Client: My target is a STAS/SEC14 domain-containing protein: MGIINYFDLEDSELFVFDEFISNQIKEGVVIEPKHNELLNEYIQKLFSGKNMVYVSNRAKSYSVNPMIYTEAQKIPNLVAIAMIPDTALMRKNAEFEKEFYDKPYAIFENLNDAIRWVHQIVSKENAKDDVAREKNLKQGSESK

The starting minibinder is: GPSRREIEFREFEKAFKQFLKHPKNEGDYEGLLVLMERYKEKNPEFAEYVDALMRDVEEARRRL

Predicted starting complex, target first:
Amino acid sequence: MGIINYFDLEDSELFVFDEFISNQIKEGVVIEPKHNELLNEYIQKLFSGKNMVYVSNRAKSYSVNPMIYTEAQKIPNLVAIAMIPDTALMRKNAEFEKEFYDKPYAIFENLNDAIRWVHQIVSKENAKDDVAREKNLKQGSESK
Amino acid sequence: GPSRREIEFREFEKAFKQFLKHPKNEGDYEGLLVLMERYKEKNPEFAEYVDALMRDVEEARRRL
């Protein structure tokens, strides 16, 4: 069972689901690195290190400092970004921003396509973590 | 007081009701219904309440 929560923040609305946060940034906001710091606090509090995806529901006109993606990729259990832009212009902006992020970043027309991709990415990353953990347990067990 | 599972259900309900308030296309509603089905599978004791929420989603979809 996943974490389900809602937070109405000063600059955005966060919708927390089992494998992802859906973020809807408010009209006119400029997203800066300080917004990543707050987001990271929520991610760690709510997911406790479990692999998860950030989903941006881009329904309002807002601006992003692209350097936020350099900070976002430092969040270890944030394994991917999914963007759901409402307009062609927002899609074009998301395509530009994709260039600043070195983890998986994909752009979708709707939530259904995004959550299928989220599940695939999270399952893949969890499987990698399980393999690494099993190797460590086998090595420890053989030593004992 | 309410159980931990009842608290978690109320948070789920709040999140989906707030999410429904934003403009949606057909694929968004389909995605919400998928998430609600997964929640219902994991939480069968809340199935009637989840079904009521899913009806709200379907009603909103009909207005597209």
């Amino acid at each position: 069972m996943g974490i389900i929560n809602y937070f109405d923040l000063e600059d955005s609305e966060l919708f927390v689901f089992d494998e992802f946060i859906s973020n809807q940034i408010k009209e006119g906001v400029v997203i800066e690195p300080k917004h990543n710091e707050l987001l990271n606090e929520y991610i760690q509090k709510l997911f406790s290190g479990k692999n998860m995806v950030y989903v941006s529901n881009r329904a309002k006109s807002y601006s992003v400092n692209p350097m936020i993606y350099t900070e976002a990729q430092k969040i270890p259990n944030l394994v991917a970004i999914a963007m759901i832009p409402d307009t062609a212009l927002m899609r074009k902006n998301a395509e530009f921003e994709k260039e600043f992020y070195d983890k998986p970043y994909a752009i979708f027309e709707n939530l259904n396509d995004a959550i299928r991709w989220v599940h695939q990415i999270v399952s893949k990353e969890n499987a990698k973590d399980d393999v690494a953990r099993e190797k460590n347990l086998k090595q420890g067990s053989e030593s004992k | 007081g309410p159980s931990r599972r009842e608290i978690e259900f109320r948070e789920f309900e709040k999140a989906f009701k707030q999410f429904l308030k934003h403009p949606k296309n057909e694929g968004d509603y389909e995605g919400l219904l998928v998430l609600m089905e997964r929640y219902k599978e994991k939480n069968p004791e809340f199935a009637e309440y989840v079904d009521a929420l899913m009806r709200d989603v379907e009603e909103a979809r009909r207005r597209l």

Where do they meet?

Consultant: Two binder helices and their connecting loop lie against the target's strands, its N-terminal stretch and the helix carrying Leu111, Asn112 and Ile115. All structures and binding effects here are computed predictions, not laboratory measurements. Each trial mutates the binder and is compared with the parent sequence, the best design so far.

Client: Is Leu35 to Lys favourable or unfavourable for binding?

Consultant: Strongly unfavourable, by prediction. Leu35, on the binder's second helix, rests against target Phe17, Phe20 and Ile115. Lysine leaves no reliable pose, probably because burying a charge in that hydrophobic patch is costly.

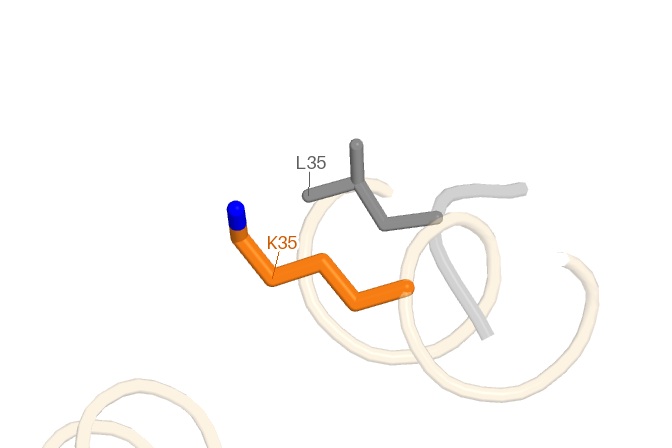
Leu35 to Lys, with the old binder overlaid on the new pose: old side chain gray, new orange, and target residues, otherwise blue, too distant to draw. Each close-up shows one of several predicted models, with close polar atoms joined by dashes; only those that persist from model to model count as bonds in the text.

Client: How does binding shift with Gly27 to Pro?

Consultant: It is predicted to shift sharply downward. Gly27, early in the second helix, makes a backbone-to-backbone hydrogen bond with target Asn112. Proline lacks an amide hydrogen and restricts the backbone, which may explain why its docking is uncertain.

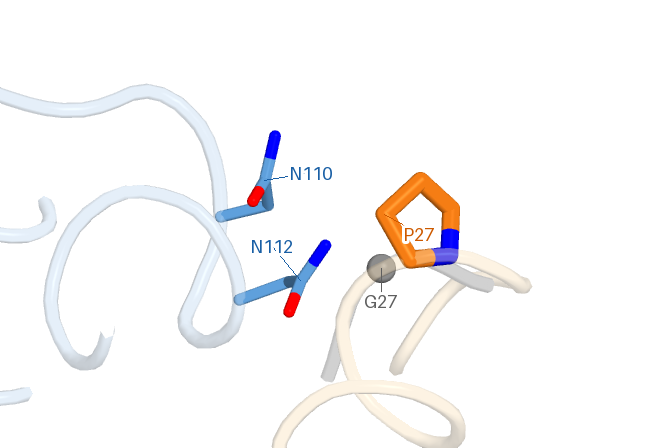
Gly27 to Pro, with target Asn110 and Asn112.

Client: How would you describe the impact of Gly31 to Thr?

Consultant: Very negative, the model suggests. Gly31, on the second helix, only grazes target Leu111, Asn112 and Ile115. Threonine gives no dependable complex, so I infer there is little room for a side chain.

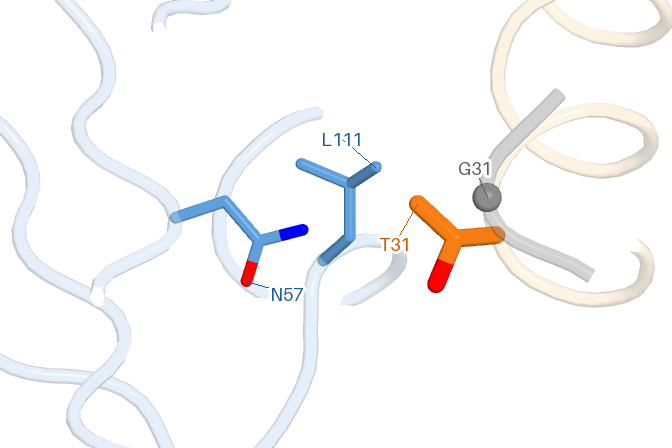
Gly31 to Thr, old binder overlaid on the new pose, with target Asn57 and Leu111.

Client: Does Gln18 to Tyr make the binder less sticky?

Consultant: Yes, less sticky in the prediction. Gln18, on the first helix, lies against target Tyr6 and Phe15. With tyrosine the placement is doubtful; perhaps another ring fits less easily than flexible glutamine.

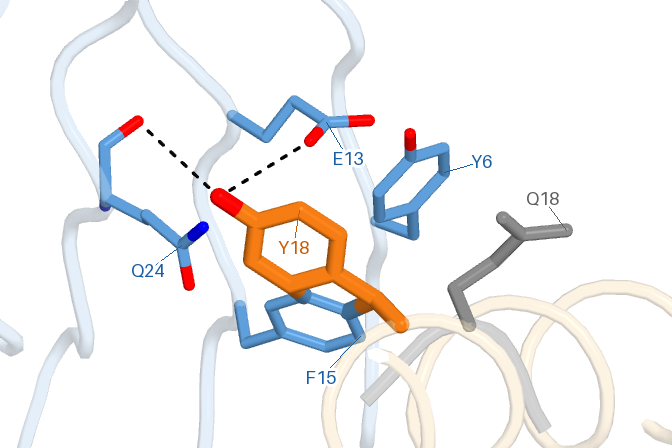
Gln18 to Tyr, with target Tyr6, Glu13, Phe15 and Gln24.

Client: Is Asp28 to Met likely to gain or lose affinity?

Consultant: It is expected to lose a great deal. Asp28, on the second helix, touches target Asn110 and Leu111 and hydrogen-bonds to the latter's backbone. Methionine cannot replace that carboxylate, a plausible reason no convincing pose emerges.

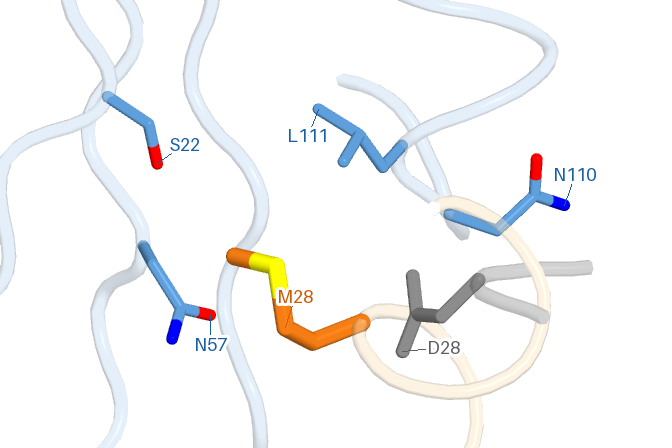
Asp28 to Met, with target Ser22, Asn57, Asn110 and Leu111.

Client: Is Asn25 to Tyr favourable or unfavourable?

Consultant: Unfavourable, as modelled. Asn25, in the binder's loop, hydrogen-bonds to the backbone of target Glu109. Tyrosine leaves the docking unsettled, possibly because its long ring cannot reproduce that bond.

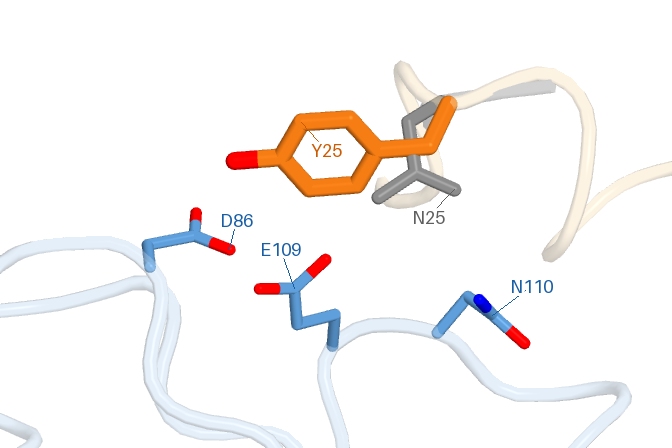
Asn25 to Tyr, with target Asp86, Glu109 and Asn110.

Client: Which way, if any, does Asp28 to Tyr shift binding?

Consultant: Far downward in the prediction, with no trustworthy pose. Like methionine, tyrosine presumably sacrifices aspartate's bond to the target's Leu111 backbone while adding bulk.

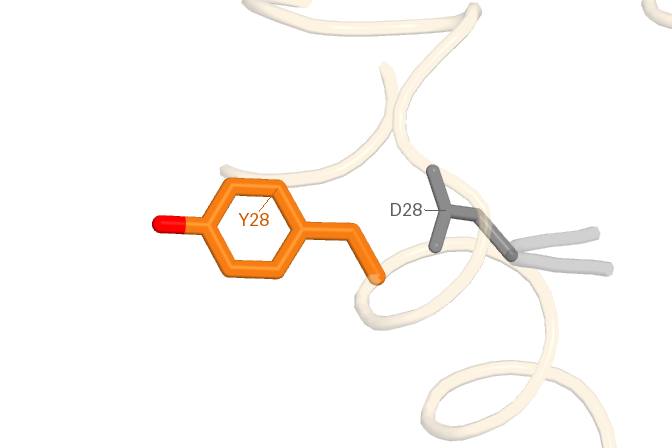
Asp28 to Tyr, old binder overlaid on the new pose, with no target residue near enough to draw.

Client: What impact does Glu11 to Phe have?

Consultant: Positive, by prediction, so it enters the parent sequence. Glu11, on the first helix, hardly reaches target Ile4 and Asn5, and phenylalanine makes no lasting contact here. The benefit may be indirect: binder Phe19 gains contact with target Phe17 and a backbone hydrogen bond to target Gln24, while binder Leu20 meets target Leu111.

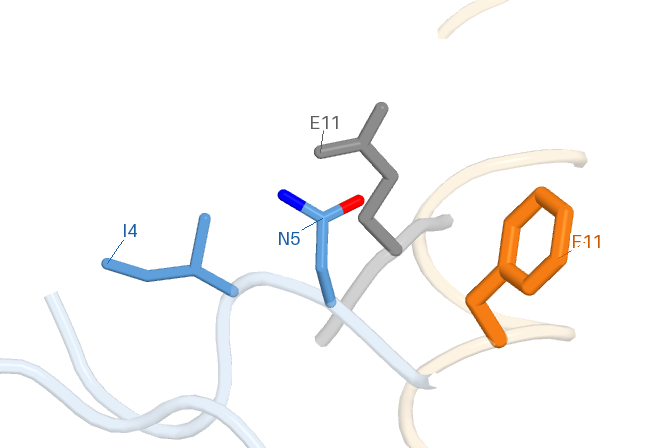
Glu11 to Phe, with target Ile4 and Asn5.

Client: Is the binder less sticky with Gly31 to Asn?

Consultant: Yes, much less, as computed. Glycine's light contact with the target helix gives way to an uncertain pose. As with threonine, crowding seems likely.

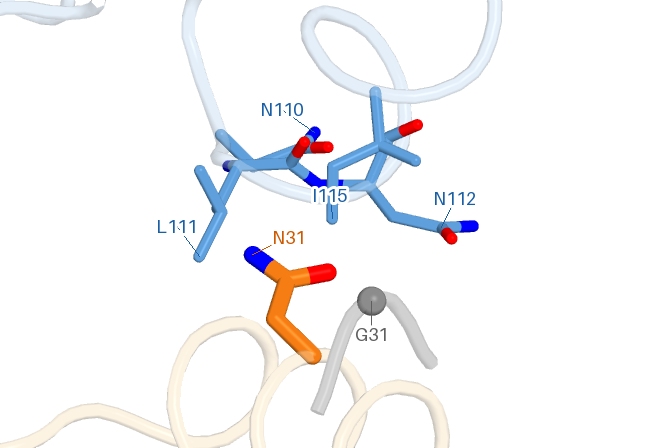
Gly31 to Asn, with target Asn110, Leu111, Asn112 and Ile115.

Client: Would Phe19 to Tyr gain or lose affinity?

Consultant: Likely neither; predicted affinity holds, and the parent sequence stays. Phe19, on the first helix, sits among target Phe15, Phe17, Ser22 and Leu111. Tyrosine keeps those neighbours and hydrogen-bonds to Ser22, while binder Tyr39 reaches target Ile4. The new bond may merely repay the cost of removing water from the hydroxyl.

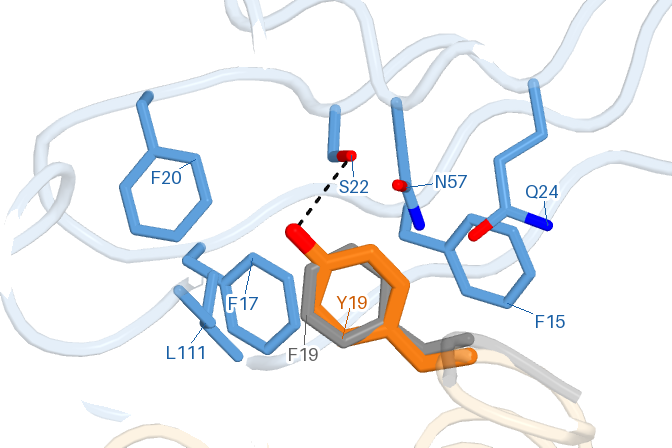
Phe19 to Tyr, with target Phe15, Phe17, Ser22, Gln24 and Leu111.

Client: Is Leu35 to Met favourable or unfavourable?

Consultant: Highly unfavourable in the model, with no secure placement. Methionine is hydrophobic too, so target Phe17, Phe20 and Ile115 seem to need leucine's branched shape as well.

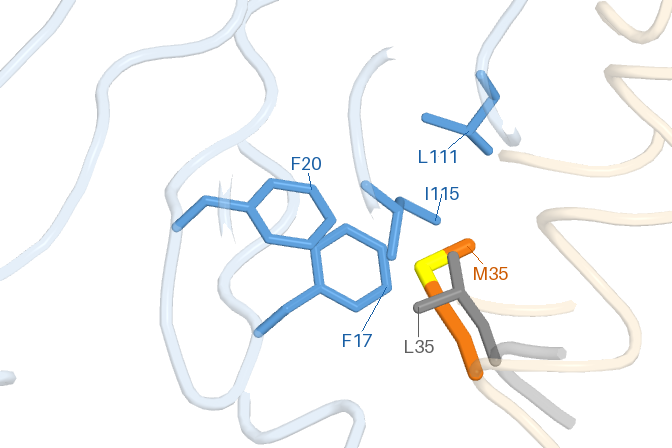
Leu35 to Met, with target Phe17, Phe20, Leu111 and Ile115.

Client: How does binding shift with Phe12 to Ala?

Consultant: Sharply upward, by prediction, and the mutation is carried forward. In the parent sequence, Phe12 on the first helix touches target Ile3; alanine meets target Ile4 instead. Binder Tyr39 also reaches Ile4, while binder Lys42 loses target Met1. Removing the ring may let the helices settle more snugly.

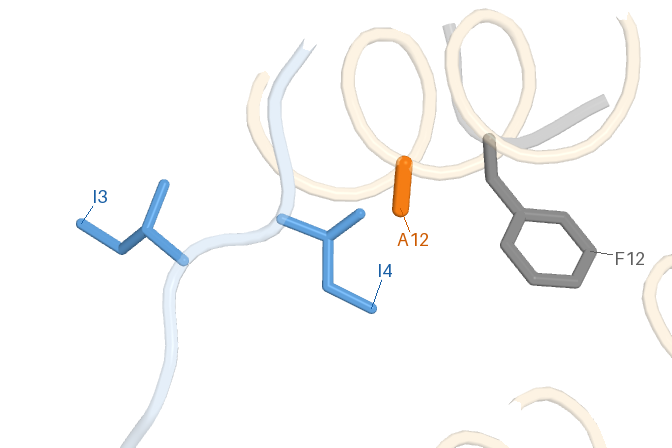
Phe12 to Ala, with target Ile3 and Ile4.

Client: What is the impact of Ala12 to Met?

Consultant: Strongly negative, as predicted. Both residues touch target Ile4, so the contacts alone don't explain it. Together with phenylalanine, this suggests the position prefers something small.

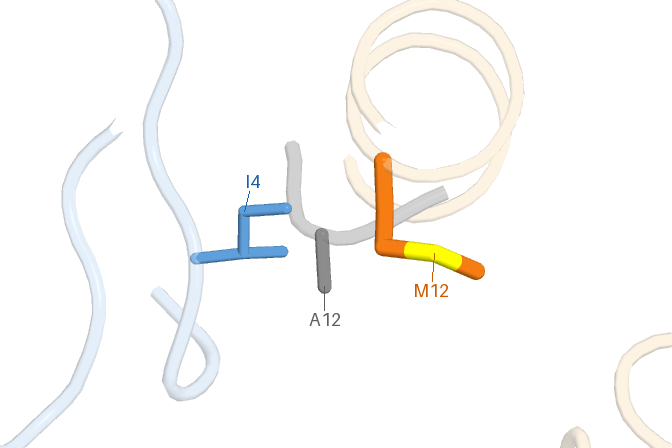
Ala12 to Met, with target Ile4.

Client: Does Gly31 to Pro reduce stickiness?

Consultant: Yes, the modelled drop is large and the pose unreliable. Where glycine skims the target helix, proline adds bulk, as threonine and asparagine do, and may also distort the binder's helix.

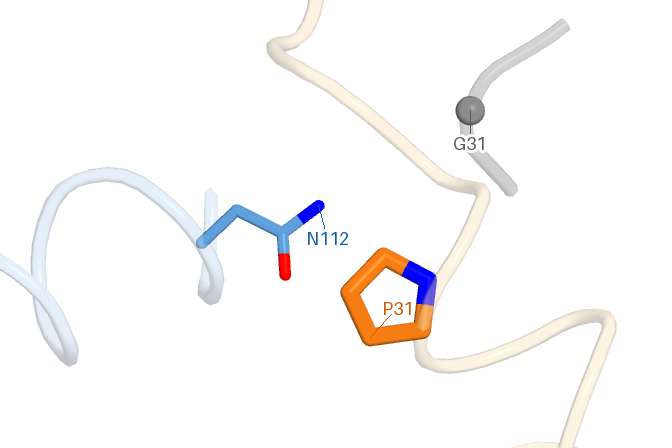
Gly31 to Pro, old binder overlaid on the new pose, with target Asn112.

Client: Should Leu35 to Tyr gain or lose affinity?

Consultant: A heavy loss is expected, with no clear docking. Tyrosine is probably too large for leucine's seat against target Phe17, Phe20 and Ile115.

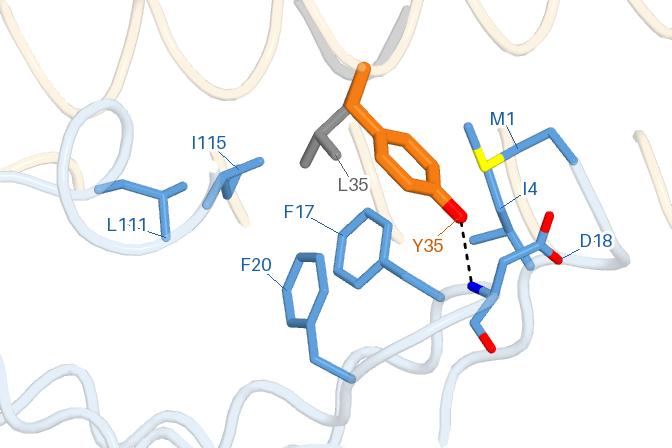
Leu35 to Tyr, with target residues including Phe17, Phe20 and Ile115.

Client: Is Pro23 to Met favourable or unfavourable?

Consultant: Favourable in the prediction, and it joins the parent sequence. Pro23, in the loop, has no consistent target contact, whereas methionine reaches target Leu111. Covering more of that hydrophobic side chain plausibly helps, as might a freer loop.

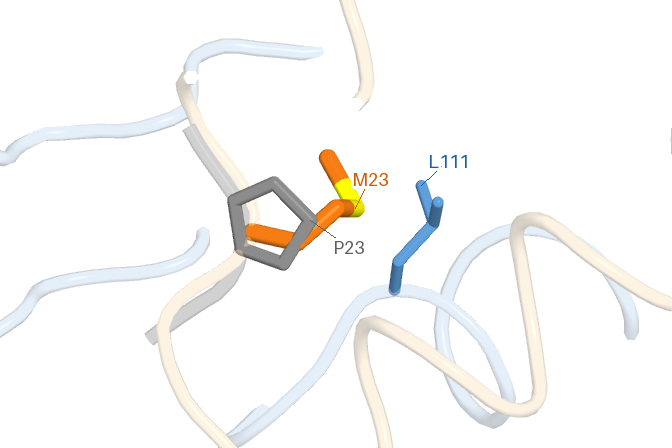
Pro23 to Met, with target Leu111.

Client: Does binding shift with Asn25 to Arg?

Consultant: Predicted binding doesn't noticeably shift, so asparagine stays. Arginine trades the bond to target Glu109's backbone for a hydrogen bond to target Asn57 and a salt bridge with target Asp86. Binder Lys24 also bridges to Asp86 but loses its bond to Asn57. These exchanges apparently cancel.

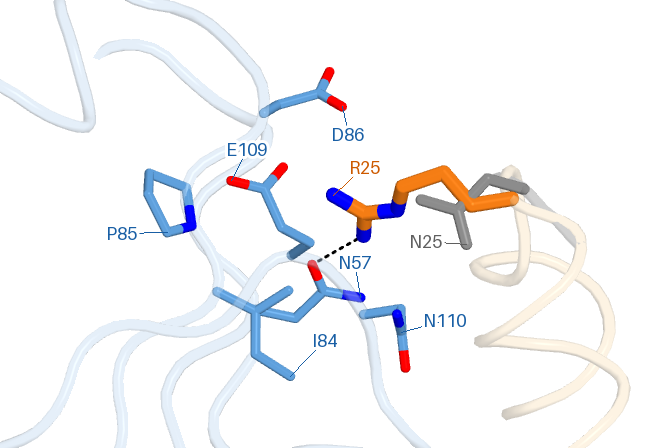
Asn25 to Arg, with target Asn57, Asp86 and Glu109.

Client: How would you describe the impact of Phe19 to Met?

Consultant: Negligible, the model suggests, and phenylalanine stays. Methionine retains target Phe15, Phe17 and Leu111 but not Ser22. Binder His22 gains a backbone hydrogen bond to target Asn57, and binder Ala15 loses target Asn5. Hydrophobic filling seems to matter more here than a ring.

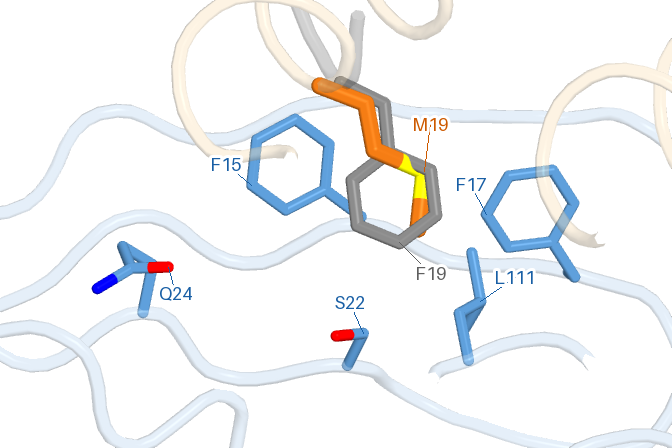
Phe19 to Met, with target Phe15, Phe17, Ser22, Gln24 and Leu111.

Client: Which design ranks best overall?

Consultant: The one combining Glu11 to Phe, Phe12 to Ala and Pro23 to Met, predicted to bind far better than the start: GPSRREIEFRFAEKAFKQFLKHMKNEGDYEGLLVLMERYKEKNPEFAEYVDALMRDVEEARRRL

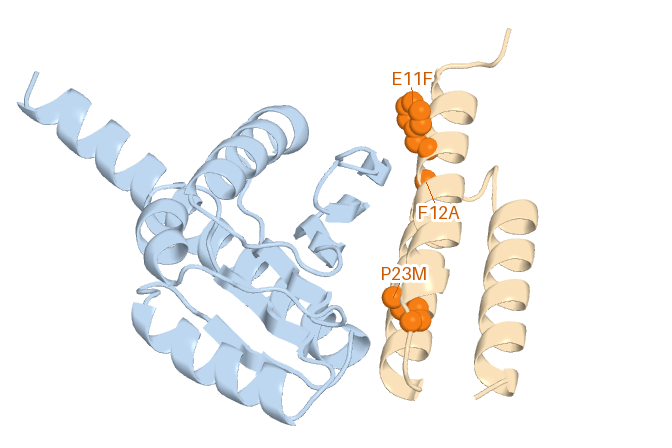
The final complex, target pale blue and binder pale orange, with side chains that differ from the start as orange spheres.

Client: What does this target want from a binder?

Consultant: The predictions favour a hydrophobic centre with a polar rim. Binder position 35 wants leucine against target Phe17, Phe20 and Ile115, rather than lysine, methionine or tyrosine. Binder position 19 is more forgiving, accepting phenylalanine, tyrosine or methionine. Binder Met23 adds cover over target Leu111, and Phe11, which touches target Asn5 in the final complex, is preferred to glutamate.

At the rim, they favour binder Gly27 and Asp28 for bonding to the target's backbone, asparagine or arginine at 25, and glutamine at 18. Avoid tyrosine at 18, 25 or 28, methionine at 28 and proline at 27. Where space appears tight, the predictions favour keeping the binder small, with alanine at 12 and glycine at 31.